# Minibinder design against a bacterial HNH domain-containing protein

The target was an HNH domain-containing protein from Bacteria.

Target sequence: MIYFEKSQPAPECLEQQKEKSQGDYKCEGVLEKLKADFKNKCYICEFKEPVTINVEHFRPHRGNKDLMFSWDNLFWSCSHCNNTKRDNFEDMIDCTDINEDIENRIKIIMLPFPKESVRIEALDERLSTNTTVELLNEVFNGTTKLKTIEASNLRNKVLREILEFQKCLLDYYEEGFEEDDKEYFLANIKRHLKKSSNFTSFKRGIIKENEAFKERFEQYFD

Starting binder sequence: MSEAEKQRLKAEITRLVAELLDARRRFGPDSPQVQAVRDQLLVLRLESQGFIGDVLEAAFAQARQ

Structure prediction before any mutation:
């Protein structure tokens, strides 16, 4: 998971709809602002441009109108992650709070062999870190029979993205030191490391695990 | 992963980088021979998951001397 900055001010329609008996939090401007703020990526799995999208309540509202219409509680998620989370993961790291330092609290690794899996490691002992790691394990590895297919499809998408990123790294080292094309190959790596990229935390994790990669590429994390 | 596994991966990556640059020189960068070596390197990099960057950079620097 990576940090996403929520734009301000909140859409005015949220206060207007909160005053109604049957108000809708998916009111004018909410979808557009969430899509832009989250770079059209699921905030949990980081899958870019998912076919189905949910406006998710980060804290379950349970009928509380203050939570239901709170701009700070509205997030952008895919259906798989939304259905996996539901109201079962209440003490998660808030990826929209810069002070949580989420990108340095969880390590996420795609393991292609012997069987493809995702390893998620807590980097501190805080409850919110452990709760977030538990959700990510259910999302990527599937802990129930009903989620096994969705998690497997997601792991295959991660694996393809990691393969493309590893190809870009090899291209940079093979071509980028000796030719004027250096800026072209570097630009490809920069694009993969952007917040708007697909599965960004996996690719940033590869960079952070290695001192030579850190020295060259960590500066391009936005 | 164990220190023995890390040393094995470092040695294999170092060898494959030398083979890659030799294949580029002998057969050209778009040759099937280069692609075969690139595929082996990509598999090892997937297995190692990021620890190999220092090895990769050092191997290319050494082979270009």
């Amino acid at each position: 998971m990576i940090y996403f900055e929520k734009s301000q001010p909140a859409p005015e329609c949220l206060e207007q709809q909160k005053e109604k008996s049957q108000g809708d939090y998916k009111c004018e401007g909410v979808l557009e602002k969430l899509k832009a703020d989250f770079k059209n990526k699921c905030y949990i799995c980081e899958f870019k441009e998912p076919v189905t999208i949910n406006v998710e309540h980060f804290r379950p509202h349970r009928g509380n109108k203050d939570l239901m219409f709170s701009w700070d509680n509205l997030f952008w998620s895919c259906s798989h992650c939304n259905n996996t989370k539901r109201d079962n993961f209440e003490d998660m790291i808030d990826c929209t709070d810069i002070n949580e330092d989420i990108e340095n609290r969880i390590k996420i690794i795609m393991l292609p062999f012997p069987k493809e899996s995702v390893r998620i490691e807590a980097l501190d002992e805080r409850l919110s870190t452990n709760t977030t790691v538990e959700l990510l394990n259910e999302v990527f590895n599937g802990t129930t029979k009903l989620k096994t297919i969705e998690a497997s499809n997601l792991r295959n998408k991660v694996l393809r993205e990691i393969l493309e990123f590893q190809k870009c790294l090899l291209d940079y080292y093979e071509e980028g030191f000796e030719e004027d094309d250096k800026e072209y190959f570097l630009a490809n790596i920069k694009r993969h490391l952007k917040k708007s990229s697909n599965f960004t935390s996996f690719k940033r994790g590869i960079i952070k695990e290695n001192e030579a990669f850190k020295e060259r590429f960590e500066q391009y994390f936005d | 992963m164990s220190e023995a596994e890390k040393q094995r991966l470092k040695a294999e990556i170092t060898r494959l980088v030398a083979e890659l640059l030799d294949a580029r020189r002998r057969f050209g960068p778009d040759s099937p021979q280069v692609q075969a070596v690139r595929d082996q390197l990509l598999v090892l990099r997937l297995e190692s998951q990021g620890f190999i960057g220092d090895v990769l950079e050092a191997a290319f620097a050494q082979a270009r001397q």

All structures and binding outcomes here are computational predictions, and none was measured experimentally.

Trial 1. The binder changes L20->F and R45->E made predicted binding weaker than for the starting design, which remained the parent. L20, in the first helix, had rested against target E174. R45, in the second, had hydrogen-bonded to target Q166 and lain along L169 and L170. The variant could not be placed reliably on the target. A bulky ring at 20 or a negative charge at 45 may have fitted badly, but their effects could not be separated.

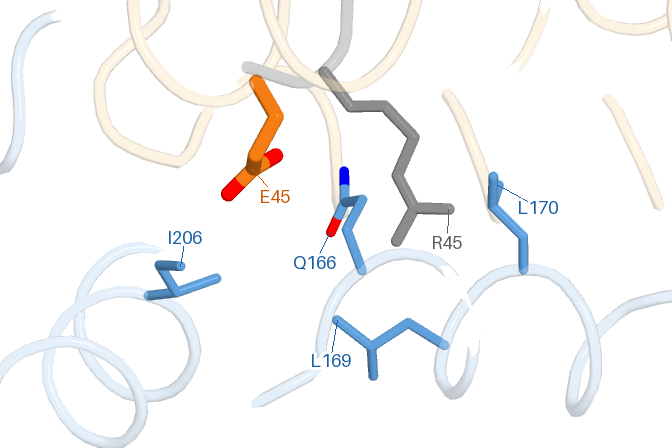
R45->E near target Q166, L169, L170 and I206, with the old side chain gray, the new one orange and target residues blue. The close-ups each come from a single predicted structure, whose polar contacts are dashed; the description keeps to bonds found in a majority of the models.

Trial 2. With I52->Y, early in the binder's third helix, the modelled interface improved greatly. Isoleucine had only grazed target N210, whereas tyrosine lay against target F213 and hydrogen-bonded to N210 through its backbone. Binder L56 also reached target L170, while binder E47 lost contact with F113. The aromatic pairing probably helped seat this end of the helix. This variant became the parent.

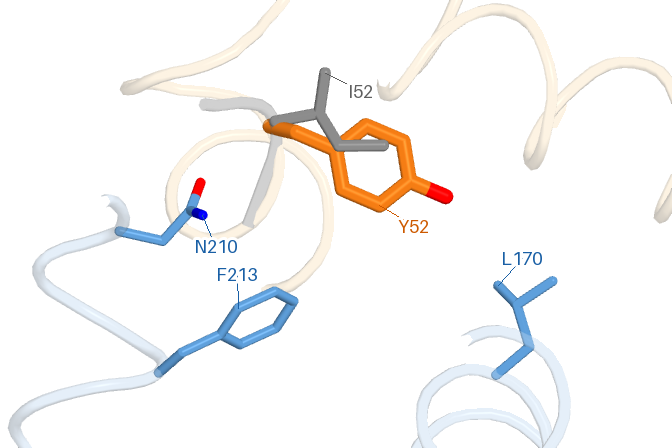
I52->Y with target L170, N210 and F213.

Trial 3. R24->Q gave a much poorer predicted binder and was dropped. In the first helix, R24 had formed salt bridges with target E174 and E175, which neutral glutamine cannot do. This particular parent may have relied on that attraction, although the variant's placement was too uncertain to show what glutamine did instead.

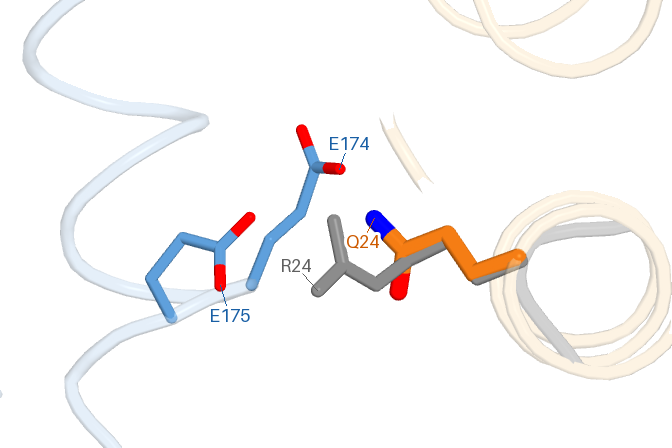
R24->Q overlaid on the parent's pose, with target E174 and E175.

Trial 4. The pair Y52->A and E57->D was far inferior by the score, and neither change was kept. Alanine removed the ring that had met target F213. E57, also in the third helix, had hydrogen-bonded to target Y173, contacted A212 and formed a salt bridge with R216. Aspartate keeps the charge but may have been too short for these partners. No dependable binding arrangement emerged, and either change could have been responsible.

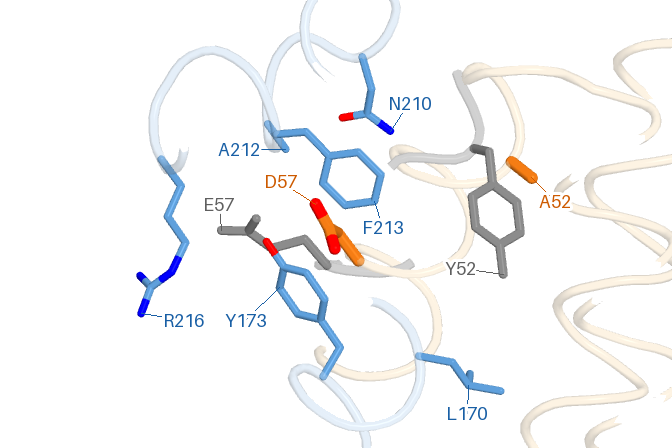
Y52->A and E57->D with target L170, Y173, N210, A212, F213 and R216.

Trial 5. After Y52->H, the binder was predicted to bind much more weakly, so tyrosine stayed. The model did not settle on a position for the variant. Histidine is smaller and more polar than tyrosine, and it plausibly made a poor substitute against target F213 in a parent that used this contact.

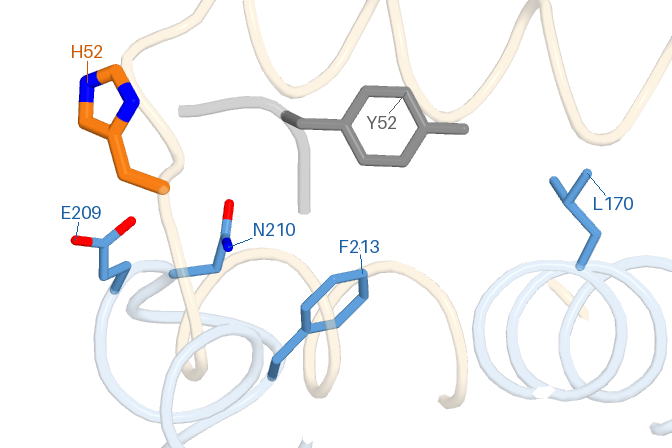
Y52->H overlaid on the parent's pose, with target E209, N210 and F213.

Trial 6. E57->M caused the modelled interface to deteriorate sharply, leaving no trustworthy complex and the parent unchanged. Methionine has the length to lie along target Y173, but cannot reproduce glutamate's hydrogen bond to it or the salt bridge with target R216. Made alone, this change suggested that the site needed the carboxylate as well as a side chain that filled the space.

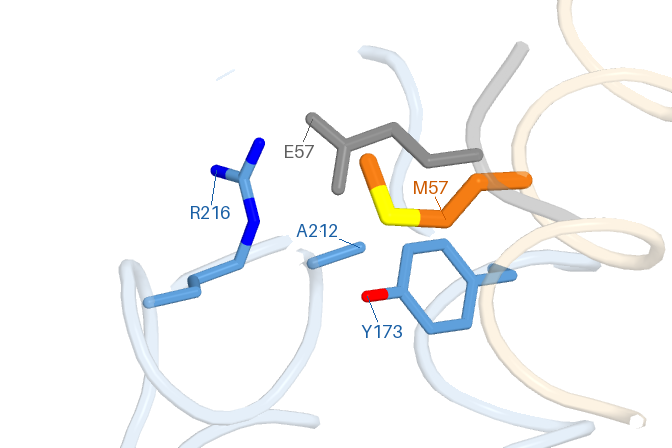
E57->M with target Y173, A212 and R216.

Trial 7. Predicted binding was much weaker with F60->H and R64->K, and both were discarded. Late in the third helix, F60 had covered target Y173 and E174, while R64 had hydrogen-bonded to their backbone and touched target F177. Histidine offers less hydrophobic surface than phenylalanine, and lysine lacks arginine's broad hydrogen-bonding head. Either could have mattered, and the variant's contacts were too uncertain to interpret.

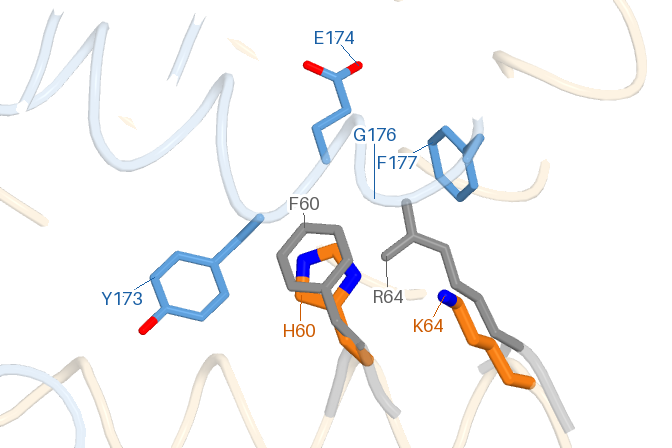
F60->H and R64->K with target Y173, E174, G176 and F177.

Trial 8. P29->I left predicted binding about the same and was not adopted. In the loop between the binder's first and second helices, neither residue touched the target consistently. Binder R38 lost its salt bridge with target D171 at no evident cost, suggesting that this pairing was dispensable.

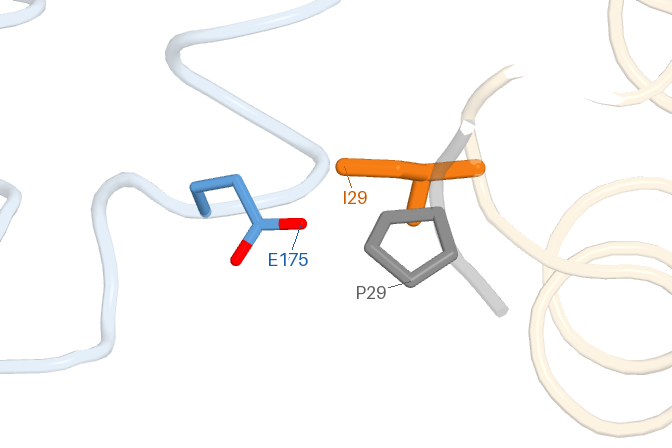
P29->I with target E175.

Trial 9. Together, E47->Q and G50->S produced a better predicted binder, which became the parent. In the second helix, E47 had made no consistent target contact, and Q47 brushed target F113. In the following loop, S50 only skimmed target E209 and N210, as glycine had. Nearby, binder Q49 gained a backbone hydrogen bond to N210 and binder D54 settled against it, while L56 lost contact with target L170. Removing a charge near F113 or restricting the loop's flexibility might have helped, but neither change was tested alone.

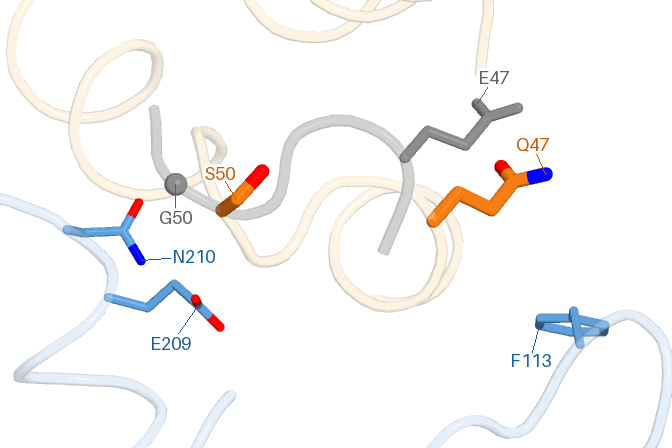
E47->Q and G50->S with target F113, E209 and N210.

Trial 10. R45->A was superior by the score and was carried into the new parent. Arginine had lain against target Q166 and I206, and alanine kept only the Q166 contact. Binder L42 gained contact with target L170, L46 shifted from target P112 and F113 to L159, and F51 gained a backbone hydrogen bond to N210. A small, helix-favoring residue probably let the neighboring leucines settle better. Arginine was evidently not required here, which pointed to the incoming glutamate or phenylalanine as the likelier problem in trial 1.

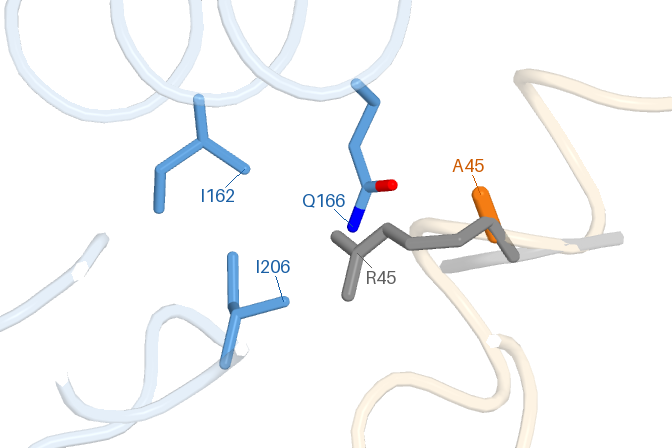
R45->A with target I162, Q166 and I206.

Trial 11. The change R64->Y made no appreciable difference to predicted binding, and the parent was retained. Tyrosine preserved the hydrogen bonds to the backbone of target Y173 and E174 and added contact with F177. Binder L46 also regained target P112. A large hydrogen-bond donor seemed sufficient at this position, even without a positive charge.

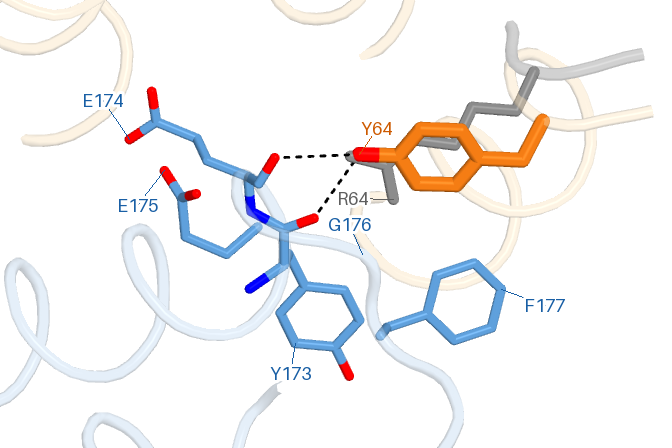
R64->Y with target Y173, E174, E175, G176 and F177.

Trial 12. With R24->P, the design was roughly level with the parent by the score, and was set aside. Proline made no lasting target contact, so the salt bridges with target E174 and E175 disappeared. Binder R38 lost its salt bridge with D171 and its packing against E174, and L42 lost target L170, while L46 gained target L163. The contacts did not explain why these losses, and a residue that usually disrupts helices, cost so little.

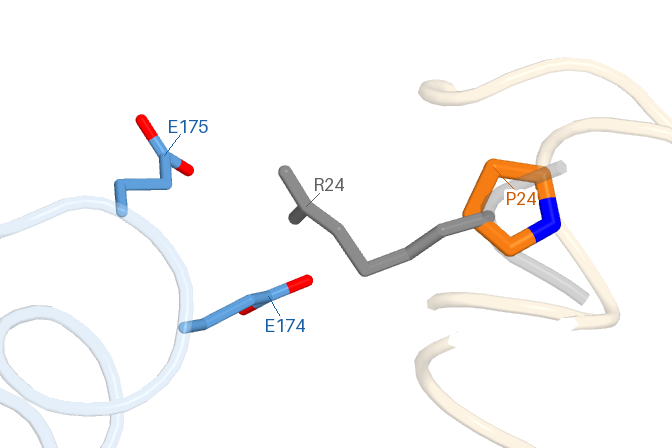
R24->P with target E174 and E175.

Trial 13. R24->Q, made on the current parent, left the modelled interface about as good as before and was not kept. A hydrogen bond to target E174 replaced the salt bridges with E174 and E175. The same change had been very damaging in trial 3, so the changes since adopted at 45, 47 and 50 had apparently made the binder less dependent on this charge.

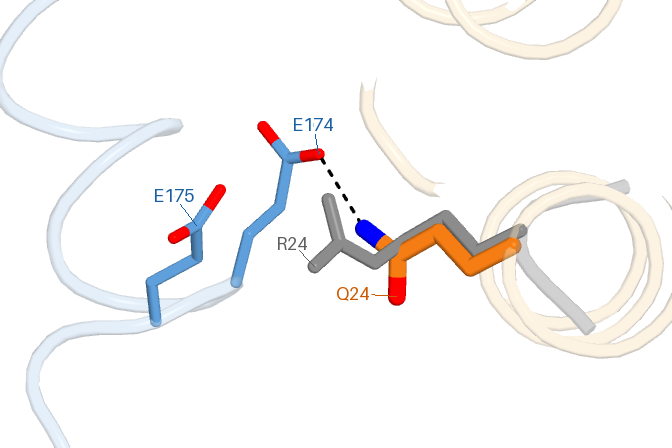
R24->Q with target E174 and E175.

Trial 14. Combining R38->Y and L42->A, both in the second helix, gave a far poorer predicted binder, and the parent stood. R38 had formed salt bridges with target D171 and E174, whereas tyrosine hydrogen-bonded to D171 and leaned on K167 and L170. L42 had nestled among target L163, Q166, K167 and L170, but alanine scarcely reached L163. The first helix's contacts rearranged, with binder L21 replacing L20 against E174, and binder L46 lost target L159. Lost hydrophobic filling and lost charge pairing were both plausible causes.

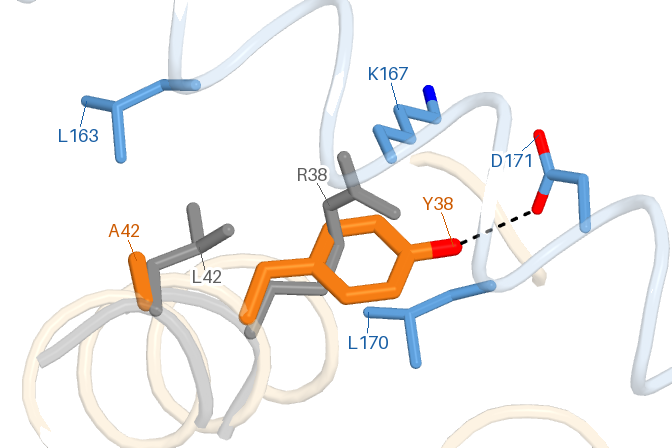
R38->Y and L42->A with target L163, K167, L170 and D171, the old binder overlaid on the new pose.

Trial 15. L56->E weakened predicted binding severely and was rejected. This third-helix leucine had rested against target Y173, and the variant had no credible placement. Burying a carboxylate against that ring was probably costly, especially beside the binder's already acidic E57.

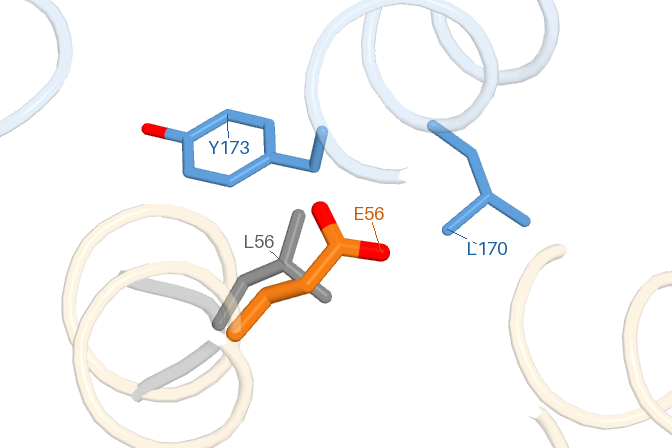
L56->E overlaid on the parent's pose, with target L170 and Y173.

Trial 16. The modelled interface deteriorated greatly with Q49->N and D54->H, so neither went forward. In the loop, Q49 had hydrogen-bonded to the backbone of target M110 and, through its own backbone, to N210. The shorter asparagine only grazed target I109, Q166 and I206. D54, in the third helix, had hydrogen-bonded to the backbone of target E211 and A212, but histidine kept only the backbone bond to N210. Binder F51, Y52 and G53 all lost their bonds to N210, and new contacts from R24, L46 and R64 did not compensate. Disruption of this network was the likely cause, though it could not be assigned to either change.

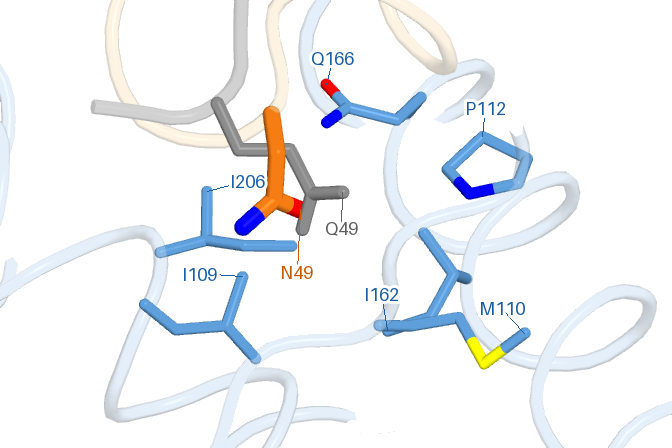
Q49->N with target I109, M110, P112, I162, Q166 and I206.

Trial 17. Y52->A on its own left predicted binding essentially unchanged, and tyrosine was retained. In this parent, Y52 no longer lay against target F213, and alanine could make the same backbone hydrogen bond to N210. Binder S50 gained contact with target E209, while A45 lost Q166, L56 lost Y173 and F51 lost its bond to N210. The ring seemed to matter less than it had earlier. Because the parent differed, this did not establish E57->D as the cause in trial 4.

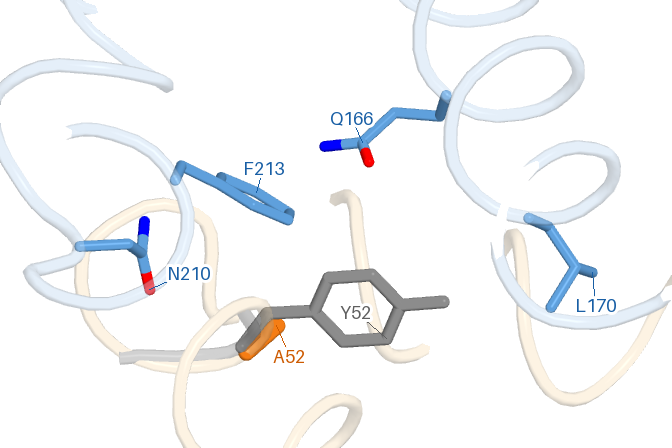
Y52->A with target Q166, L170, N210 and F213.

The best design overall came from trial 10 and carried R45->A, E47->Q, G50->S and I52->Y. It was predicted to bind much more tightly than the starting design, with a confidently modelled interface.

Final binder sequence: MSEAEKQRLKAEITRLVAELLDARRRFGPDSPQVQAVRDQLLVLALQSQSFYGDVLEAAFAQARQ

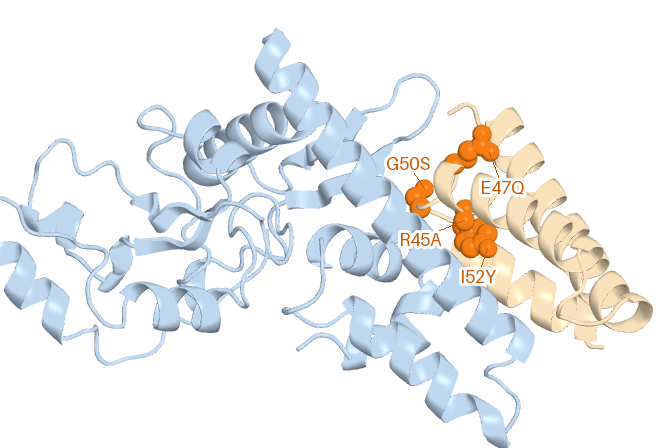
The final complex, with the target pale blue, the binder pale orange and side chains that differ from the start as orange spheres.

For this target, the predictions favored hydrophobic cover along the helix from L163 to E174, together with hydrogen bonding around N210. On the binder, that meant leucine at 56 against target Y173, glutamate at 57 reaching target Y173 and R216, and a small residue at 45. Tyrosine at 52 brought a large early gain but later became replaceable by alanine.

Paired changes gave less specific support for keeping binder R38 near target D171 and E174, L42 near L163 and L170, and F60 against Y173. They likewise supported Q47 with S50, and Q49 with D54, which bonded to the target's backbone at M110 and at E211 and A212. Position 64 accepted arginine or tyrosine, position 29 tolerated isoleucine, and the charge at 24 mattered only in an earlier parent.

The predictions argued against a negative charge at 56, loss of the carboxylate at 57, and histidine at 52 where the ring meets target F213. They also disfavored changes that stripped the packing at 42 or 60 or disturbed the bonds to target N210, although those changes were made only in pairs.